Engineer: What surface does the binder cover on this target, a DUF3630 family protein from an unclassified Okeania?
The target sequence, possibly a single domain, is: MTQQQIATSPGLLEQLQELLQHPDFGFDVEIEQLTGATIYTFDTERSNFDLILESQSAILMQYYFIPSPDGEIDYWDVEFKKAHQIESVQKFLDLIK
The starting antibody Fv is: VH: QVQLQQPGTDLVKPGASVKLSCKASGYTFTRYFMHWVKQRPGQGLEWIGNILPGDDDINQNEKFKNKATLTVDKSSSTAYMHLSSLTSEDSAVYYCAILRKRKSYWGQGTTLTVSS VL: DIVMTQSQKFMSTSVGDRVSVTCKASQNVYLYLAWYQQKPGQSPKALIYSTSVRASGVPDRFTGSGSGTDFTLTISDVQSEDLTEYFCEQHFSEVRTFGGGTKLEIK

Predicted structure:
């Protein structure tokens, strides 16, 4: 029973969930629950992202937008989309930089 | 305020080519993808592709790879679609559109008729 | 390509009714589904984005639901101006694809 009482490191999906909800993540995250999937939505300086987490997969959908010329960001959803399979926390962090 | 202006009709002969235009105003032309969509009578809508006028970022439905060529003229804020080797299957309404995650703006469409 | 199927090409309804238009995707598109309305001689108008989010200015009698492969547009309290054509569209894949359309007609 001692091995069952020792917390194991969380898997990739659990690590991503913890990261996205952590106060130090640095972006405001909207969460949408679907049957069999959770979607985490957040904006960075240059992109809008949806991270789709299922039991066996993590897909990052990337949408682009361009800030206003006057230095104010006029948020328009520019529909050029790229889908990334996420195999590690580091890959996720590298893509959202 | 965003406006996409397209000519209403165009009549062409089989085997010819045509260059459809879409003049944009009311926004910064180079910052947003321009999409093209085909609608045949009694059939649904087909996405042809898009182009980002500020660079060479073109994404296109493979079905239209050898039929349609997307270009822009940044100085006139006009997007173009060149259709080649026209057949009756190309008779359709062609829309230019800005398709956003939460907004869309559509031209009124150009009705292309390919007939001898 | 992801095939979008609207199995009912025509549906009969009356003003004041509730009607549901269905759309099925050939593979999982998650929530990346939009609904468009198109009146004769006009360009398409977006009604619903992201499965259930109403576009600006769209009345609350239009609701979207579903996820994955099965999606529904519900129109409650149908008005005469609603008796027109509706298309679903997926934008999960690189190639956007549309349903074949459903025309709502007076009963």
């Amino acid at each position: 029973m001692t091995q069952q009482q020792i917390a194991t490191s969380p898997g990739l999906l659990e690590q991503l969930q913890e990261l996205l909800q952590h106060p130090d993540f640095g972006f405001d995250v909207e969460i949408e629950q679907l049957t069999g999937a959770t979607i985490y939505t957040f904006d960075t300086e240059r992109s809008n992202f949806d991270l789709i987490l299922e039991s066996q997969s993590a897909i990052l959908m990337q949408y682009y937008f361009i800030p206003s010329p006057d230095g104010e960001i006029d948020y328009w959803d520019v529909e050029f989309k790229k889908a990334h399979q996420i195999e590690s926390v580091q890959k996720f962090l590298d893509l959202i930089k | 305020q965003v406006q996409l202006q397209q000519p209403g009709t165009d009549l062409v002969k089989p085997g010819a080519s045509v260059k459809l235009s879409c003049k944009a105003s009311g926004y910064t032309f180079t910052r947003y993808f321009m999409h093209w969509v085909k609608q045949r009578p009694g059939q649904g809508l087909e996405w042809i592709g898009n182009i980002l006028p500020g660079d060479d970022d073109i994404n296109q439905n493979e079905k239209f790879k050898n039929k349609a060529t997307l270009t822009v003229d940044k100085s006139s804020s006009t997007a173009y679609m060149h259709l080649s080797s026209l057949t009756s299957e190309d008779s359709a309404v062609y829309y230019c559109a800005i398709l956003r995650k939460r907004k869309s703006y559509w031209g009124q469409g150009t009705t292309l008729t390919v007939s001898s | 390509d992801i095939v979008m199927t609207q199995s009912q090409k025509f549906m009969s309804t009356s003003v004041g009714d509730r009607v549901s238009v269905t759309c099925k995707a050939s593979q999982n598109v998650y929530l990346y589904l939009a609904w468009y309305q198109q009146k004769p001689g006009q360009s398409p108008k977006a009604l619903i984005y992201s499965t259930s989010v109403r576009a600006s200015g769209v009345p609350d009698r239009f609701t979207g639901s579903g996820s994955g492969t099965d999606f529904t547009l519900t129109i409650s309290d149908v008005q005469s101006e609603d008796l027109t054509e509706y298309f679903c569209e997926q934008h999960f894949s690189e190639v956007r694809t549309f349903g074949g359309g459903t025309k709502l007609e007076i009963k």

Analyst: Mostly strands, where hydrophobic side chains lie among acidic ones. With each chain numbered sequentially, the light loops cover target L34, I39, I52, I59 and M61 and hydrogen-bond to D50 and E54. The heavy loops reach target Y63, I66, D77 and E79. All structures and outcomes here are computed predictions, not assay results.

Engineer: What's the verdict on the first trial, light Y32→I/light S93→N?

Analyst: Strongly unfavourable, with far weaker predicted binding. In the parent, light Y32 hydrogen-bonds to target D50 and rests against I52 and M61, while light S93 only grazes K81. The variant has no reliable placement. Isoleucine lacks both ring and hydroxyl, making it the likelier cause.

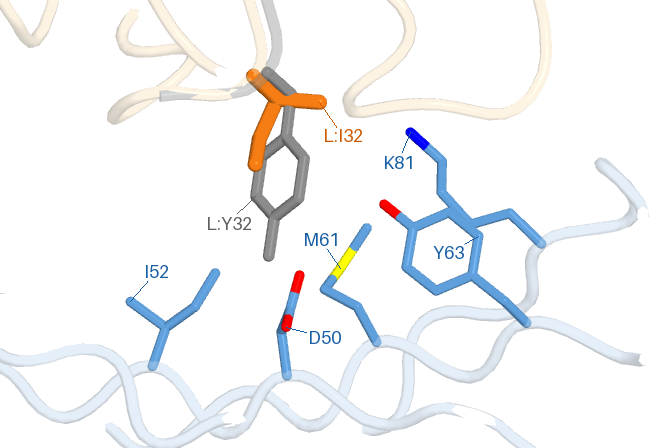
Light Y32→I is laid onto the parent's pose near target D50, I52 and M61, with the old side chain gray, the new orange and target residues blue. Only one of the repeated predictions is pictured each time, with dashes for its possible hydrogen bonds; the text counts only contacts that most of the models share.

Engineer: Is the heavy R31→K/light Y32→F variant predicted to bind more strongly?

Analyst: No, far more weakly, and its position is uncertain. Phenylalanine keeps the ring but cannot hydrogen-bond to target D50. Heavy R31 lies against target I66 in the parent, so either edit could matter.

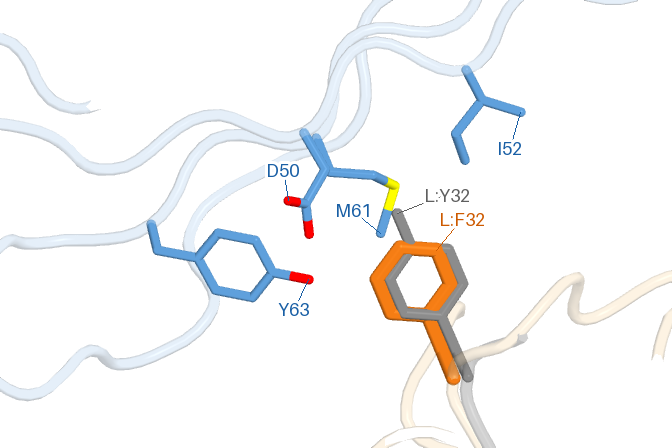
Light Y32→F is shown with target D50, I52 and M61.

Engineer: Quick sanity check on heavy F33→Y/light R96→G: gain, loss, or wash?

Analyst: A predicted wash. Heavy Y33 keeps contact with target E79 and adds a backbone hydrogen bond there, but loses F80. Glycine removes light R96's salt bridge to E79. That bridge may be dispensable, or the edits may offset each other.

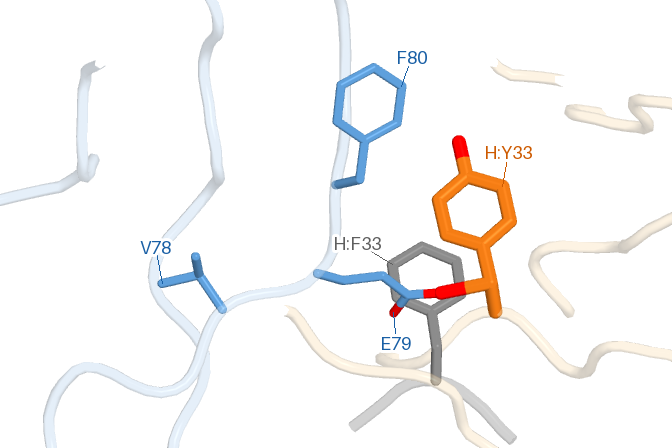
Heavy F33→Y is shown with target V78, E79 and F80.

Engineer: What's the verdict on heavy Y32→S/heavy R102→A?

Analyst: Favourable: predicted binding improves, and this becomes the parent. Heavy Y32 has no lasting contact, whereas serine hydrogen-bonds to target E79. Heavy R102 only brushes target D77, whereas alanine makes a backbone hydrogen bond to it. The pose shifts: heavy K101 trades its bonds to target N48 and D50 for backbone pairing with V78, and heavy R100 takes over target I66 from heavy R31. The smaller side chains may let the loops settle along the strand.

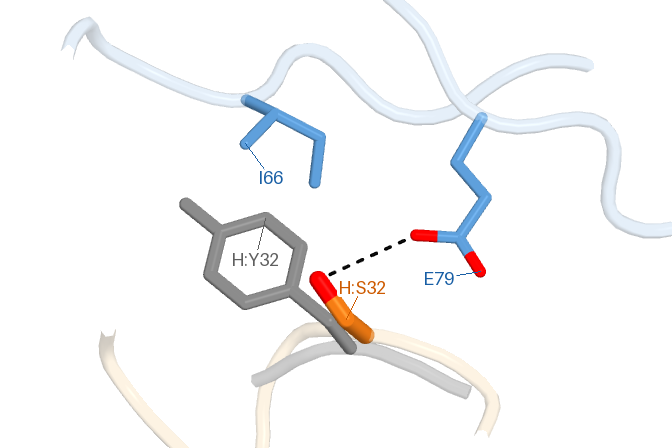
Heavy Y32→S is shown with target I66 and E79, the old binder laid onto the new pose.

Engineer: Is heavy F33→Y/light Y32→H predicted to bind more strongly?

Analyst: No, far more weakly, with no dependable pose. Heavy F33 meets target E79 and K81 in the parent, and tyrosine there was tolerated earlier. That points toward histidine, which may be too short and polar to replace light Y32 across target D50, I52 and M61.

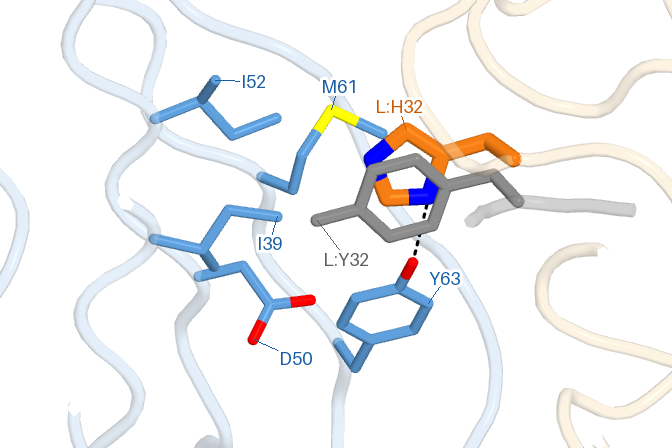
Light Y32→H is shown with target D50, I52 and M61.

Engineer: Heavy I98→M/light Y32→F: gain, loss, or wash?

Analyst: A large predicted loss, again without a trustworthy pose. Heavy I98 has no stable target contact, though replacing it could alter its loop. The more direct suspect is the missing hydroxyl that links light Y32 to target D50.

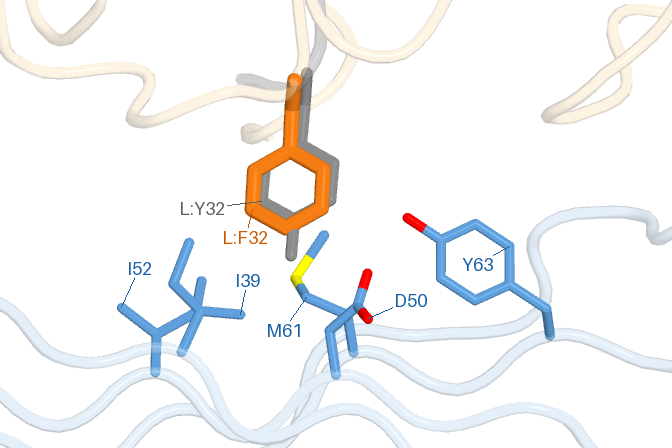
Light Y32→F is shown with target I39, D50, I52 and M61.

Engineer: What's the verdict on heavy K101→L/light Y32→L?

Analyst: Strongly unfavourable in the prediction, and the binder cannot be placed reliably. The edits touch two contact sites: heavy K101 at target V78, and light Y32 at D50, I52 and M61. Leucine cannot reproduce tyrosine's flat ring or hydrogen bond, but the effects are inseparable.

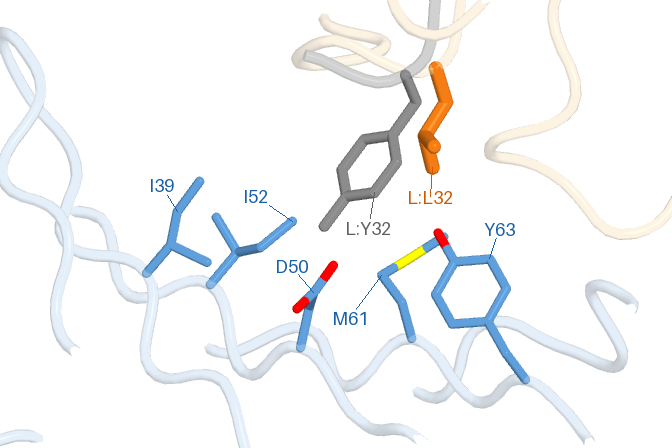
Light Y32→L is shown with target D50, I52 and M61.

Engineer: Is heavy R100→A/light Y32→F predicted to bind more strongly?

Analyst: No, it appears comparable. Light F32 loses the hydrogen bond but stays against target D50, I52 and M61. Heavy A100 keeps target D77 while giving up I66 and E79. Elsewhere, heavy H35 bonds to target E79 and heavy D57 pairs with K81, perhaps compensating. So the hydroxyl is not always required, though why phenylalanine is tolerated only here is unclear.

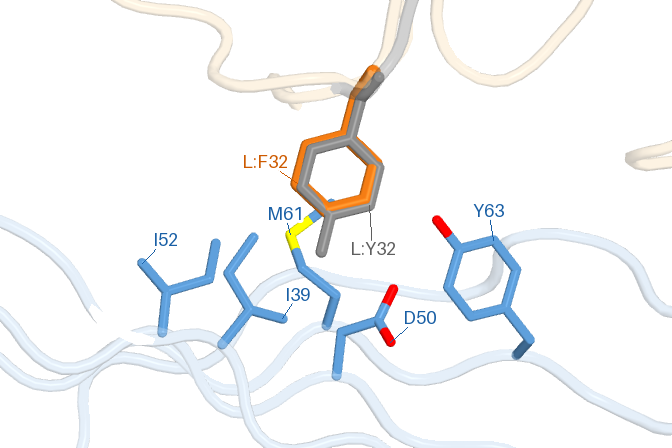
Light Y32→F is shown with target D50, I52, M61 and Y63.

Engineer: Quick check on heavy R31→F/heavy K103→R: gain, loss, or wash?

Analyst: A predicted gain, and it is carried forward. Heavy R31 only skims target I66 and E79, while phenylalanine sits against P67, a natural partner for an aromatic ring. Heavy R103 lies against target D77 but gives up lysine's hydrogen bonds to Y75 and D77, and heavy F33 loses its bond to E79. The ring may help, but the contacts don't fully explain the gain.

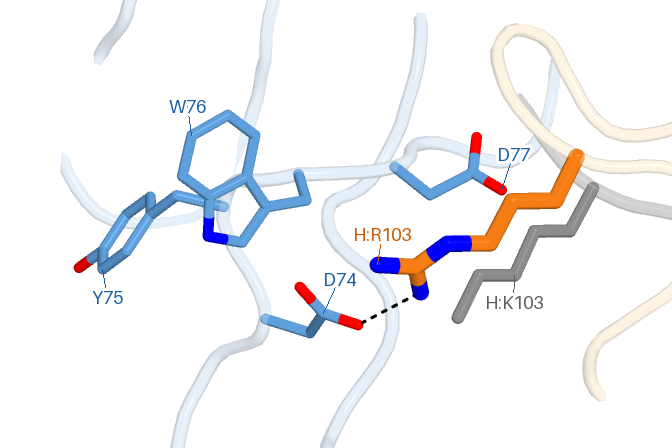
Heavy K103→R is shown with target Y75, W76 and D77.

Engineer: What's the verdict on heavy F33→S/light F92→H?

Analyst: Unfavourable, with weaker predicted binding. Heavy S33 replaces faint contacts with a backbone hydrogen bond to target E79. Light F92 rests on target M61, whereas histidine only grazes I52, I59 and M61. A more polar ring probably suits that hydrophobic patch less well.

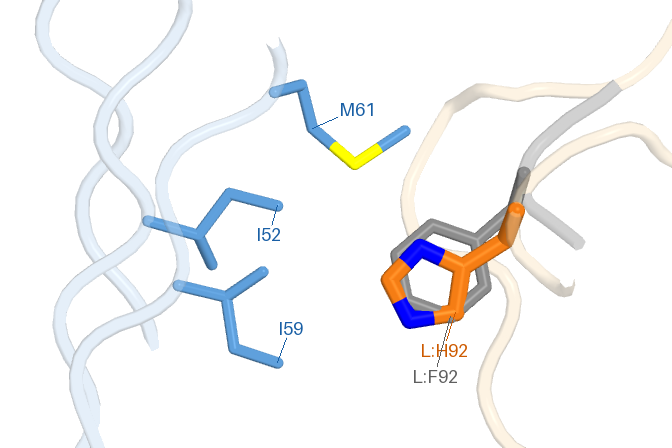
Light F92→H is shown with target I52, I59 and M61.

Engineer: Is heavy S32→A/light L31→F predicted to bind more strongly?

Analyst: No, far more weakly. Light L31 contacts target E32, L34 and I39, but phenylalanine keeps only I39, suggesting a poor fit. Heavy S32 only brushes target E79 in this parent, and alanine is similarly peripheral, without the hydroxyl. New heavy-chain contacts with target P67, P69 and D70 don't make up the difference.

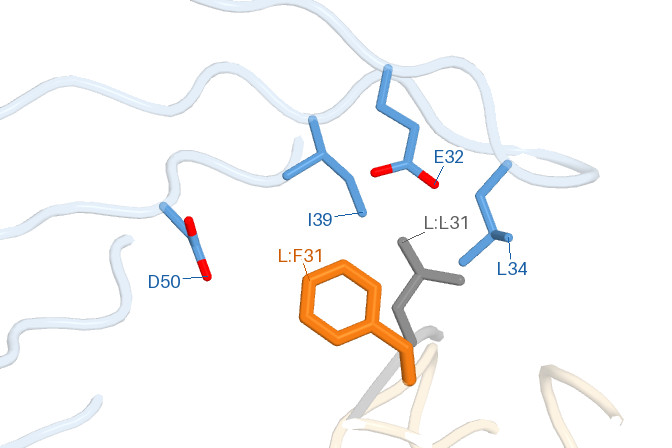
Light L31→F is shown with target E32, L34, I39 and D50.

Engineer: Heavy K101→V/light L31→K: gain, loss, or wash?

Analyst: A predicted gain, giving a new parent. Heavy K101, by now paired with target D50 again, yields to a valine that keeps the V78 backbone bond and nestles against Y63 and V78. Light K31 gives up target I39 but keeps L34 and forms salt bridges with E32 and D50. The edits look complementary: the positive charge moves to where it reaches both acids, and valine takes the hydrophobic spot.

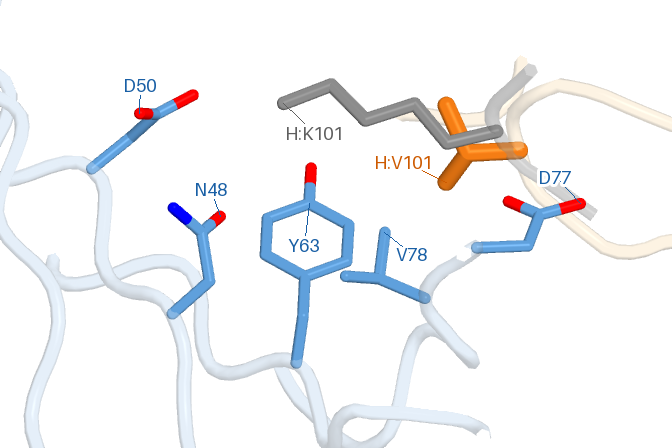
Heavy K101→V is shown with target D50, Y63 and V78.

Engineer: What's the verdict on heavy S32→V/heavy A102→R?

Analyst: Unfavourable: predicted binding weakens. Heavy S32 hydrogen-bonds to target E79 in this parent, while valine merely skims I66 and E79. Heavy A102 now has no lasting contact, and arginine adds contact and a backbone hydrogen bond with target D77. The lost serine bond or arginine's bulk could be responsible.

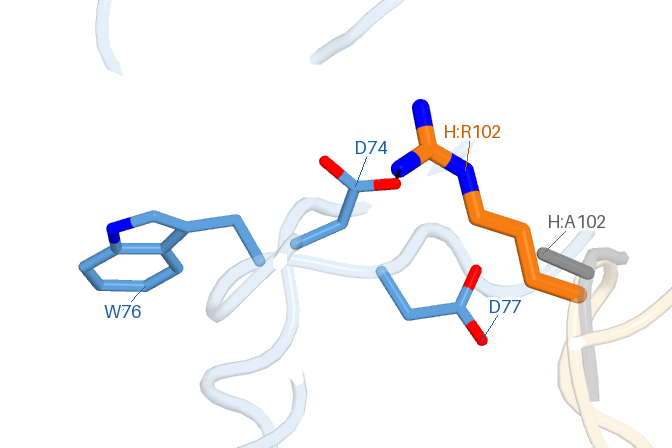
Heavy A102→R is shown with target D74, W76 and D77.

Engineer: Is heavy L52→I/light Y30→L predicted to bind more strongly?

Analyst: No, more weakly. Neither residue at heavy 52 engages the target. Light Y30 covers target A37 and I52 and hydrogen-bonds to E54, while leucine keeps only I52. Losing tyrosine's reach and hydroxyl is the likely cost.

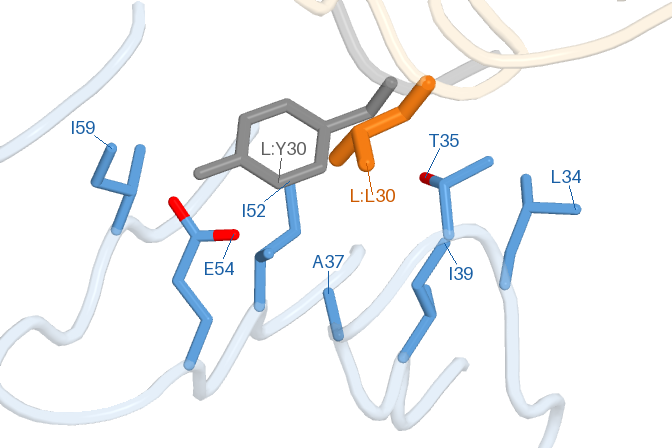
Light Y30→L is shown with target A37, I52 and E54.

Engineer: Quick check on heavy L52→E/heavy A102→T: gain, loss, or wash?

Analyst: A predicted wash, so the parent stays. Both positions go from no lasting contact to polar bonds: heavy E52 pairs with target K81, and heavy T102 hydrogen-bonds to D77. Such bonds may only repay the cost of shedding water.

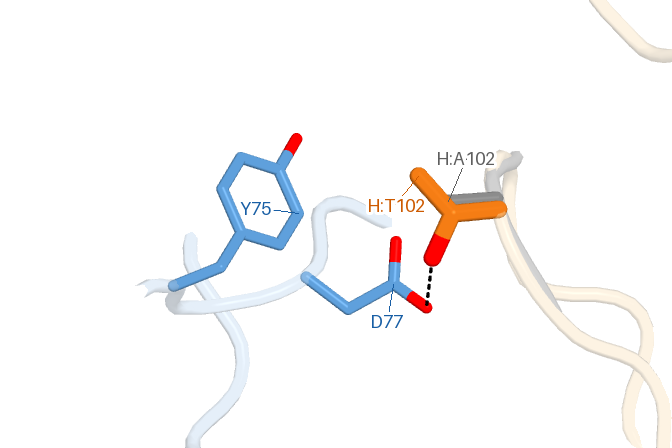
Heavy A102→T is shown with target Y75 and D77.

Engineer: What's the verdict on heavy S32→V/heavy R100→L?

Analyst: Neutral. Predicted binding is about the same, and neither edit is kept. Heavy S32's hydrogen bond and heavy R100's salt bridge to target E79 both disappear. Instead, valine meets target I66, leucine covers I66, P69, D77 and E79, and heavy Y27 and Y105 reach P69. Hydrophobic contact seems to substitute for the polar bonds, so valine at heavy 32 is not always costly.

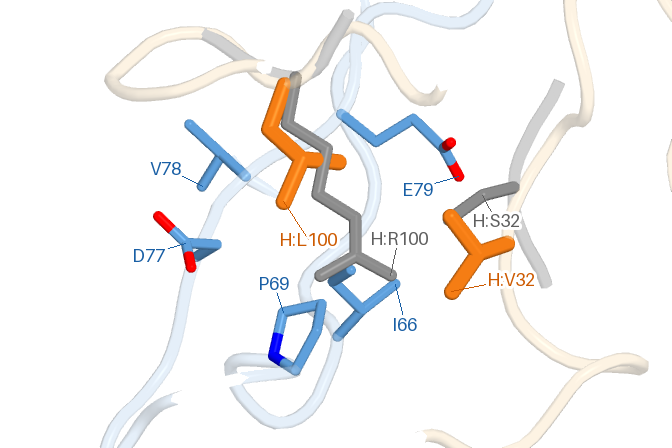
Heavy R100→L and heavy S32→V are shown with target I66, P69, D77 and E79.

Engineer: Which design is best overall?

Analyst: The one carrying heavy R31→F/Y32→S/K101→V/R102→A/K103→R and light L31→K. It is predicted to bind far better than the start, with a confidently modelled interface.
Its sequence is: VH: QVQLQQPGTDLVKPGASVKLSCKASGYTFTFSFMHWVKQRPGQGLEWIGNILPGDDDINQNEKFKNKATLTVDKSSSTAYMHLSSLTSEDSAVYYCAILRVARSYWGQGTTLTVSS VL: DIVMTQSQKFMSTSVGDRVSVTCKASQNVYKYLAWYQQKPGQSPKALIYSTSVRASGVPDRFTGSGSGTDFTLTISDVQSEDLTEYFCEQHFSEVRTFGGGTKLEIK

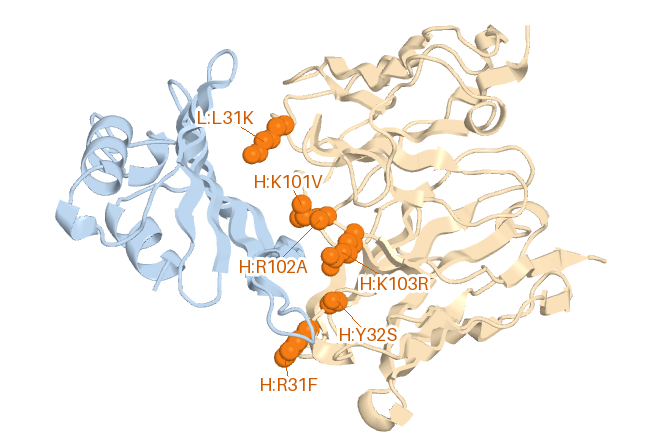
The final complex shows the target in pale blue, the binder in pale orange and the changed side chains as orange spheres.

Engineer: What does this target want from a binder?

Analyst: The predictions favor aromatic light-chain residues over the hydrophobic strand surface: tyrosines at light 30 and 32, whose hydroxyls reach target E54 and D50, and phenylalanine at light 92 against I59 and M61. They favor lysine at light 31, between target E32 and D50, together with valine at heavy 101, against Y63 and V78 and paired with the V78 backbone.

Heavy S32, F33 and R100 hold target E79, although hydrophobic residues at heavy 32 and 100 together do about as well. Small side chains suit heavy 102, and extra polar bonds at heavy 52 and 102 bring no predicted gain.

The main thing to avoid is replacing light Y32, since only phenylalanine is ever tolerated, and only in one pairing. Variants with leucine at light 30, phenylalanine at light 31 or histidine at light 92 also fare worse. Every trial pairs its edits, so these single-position preferences remain inferences.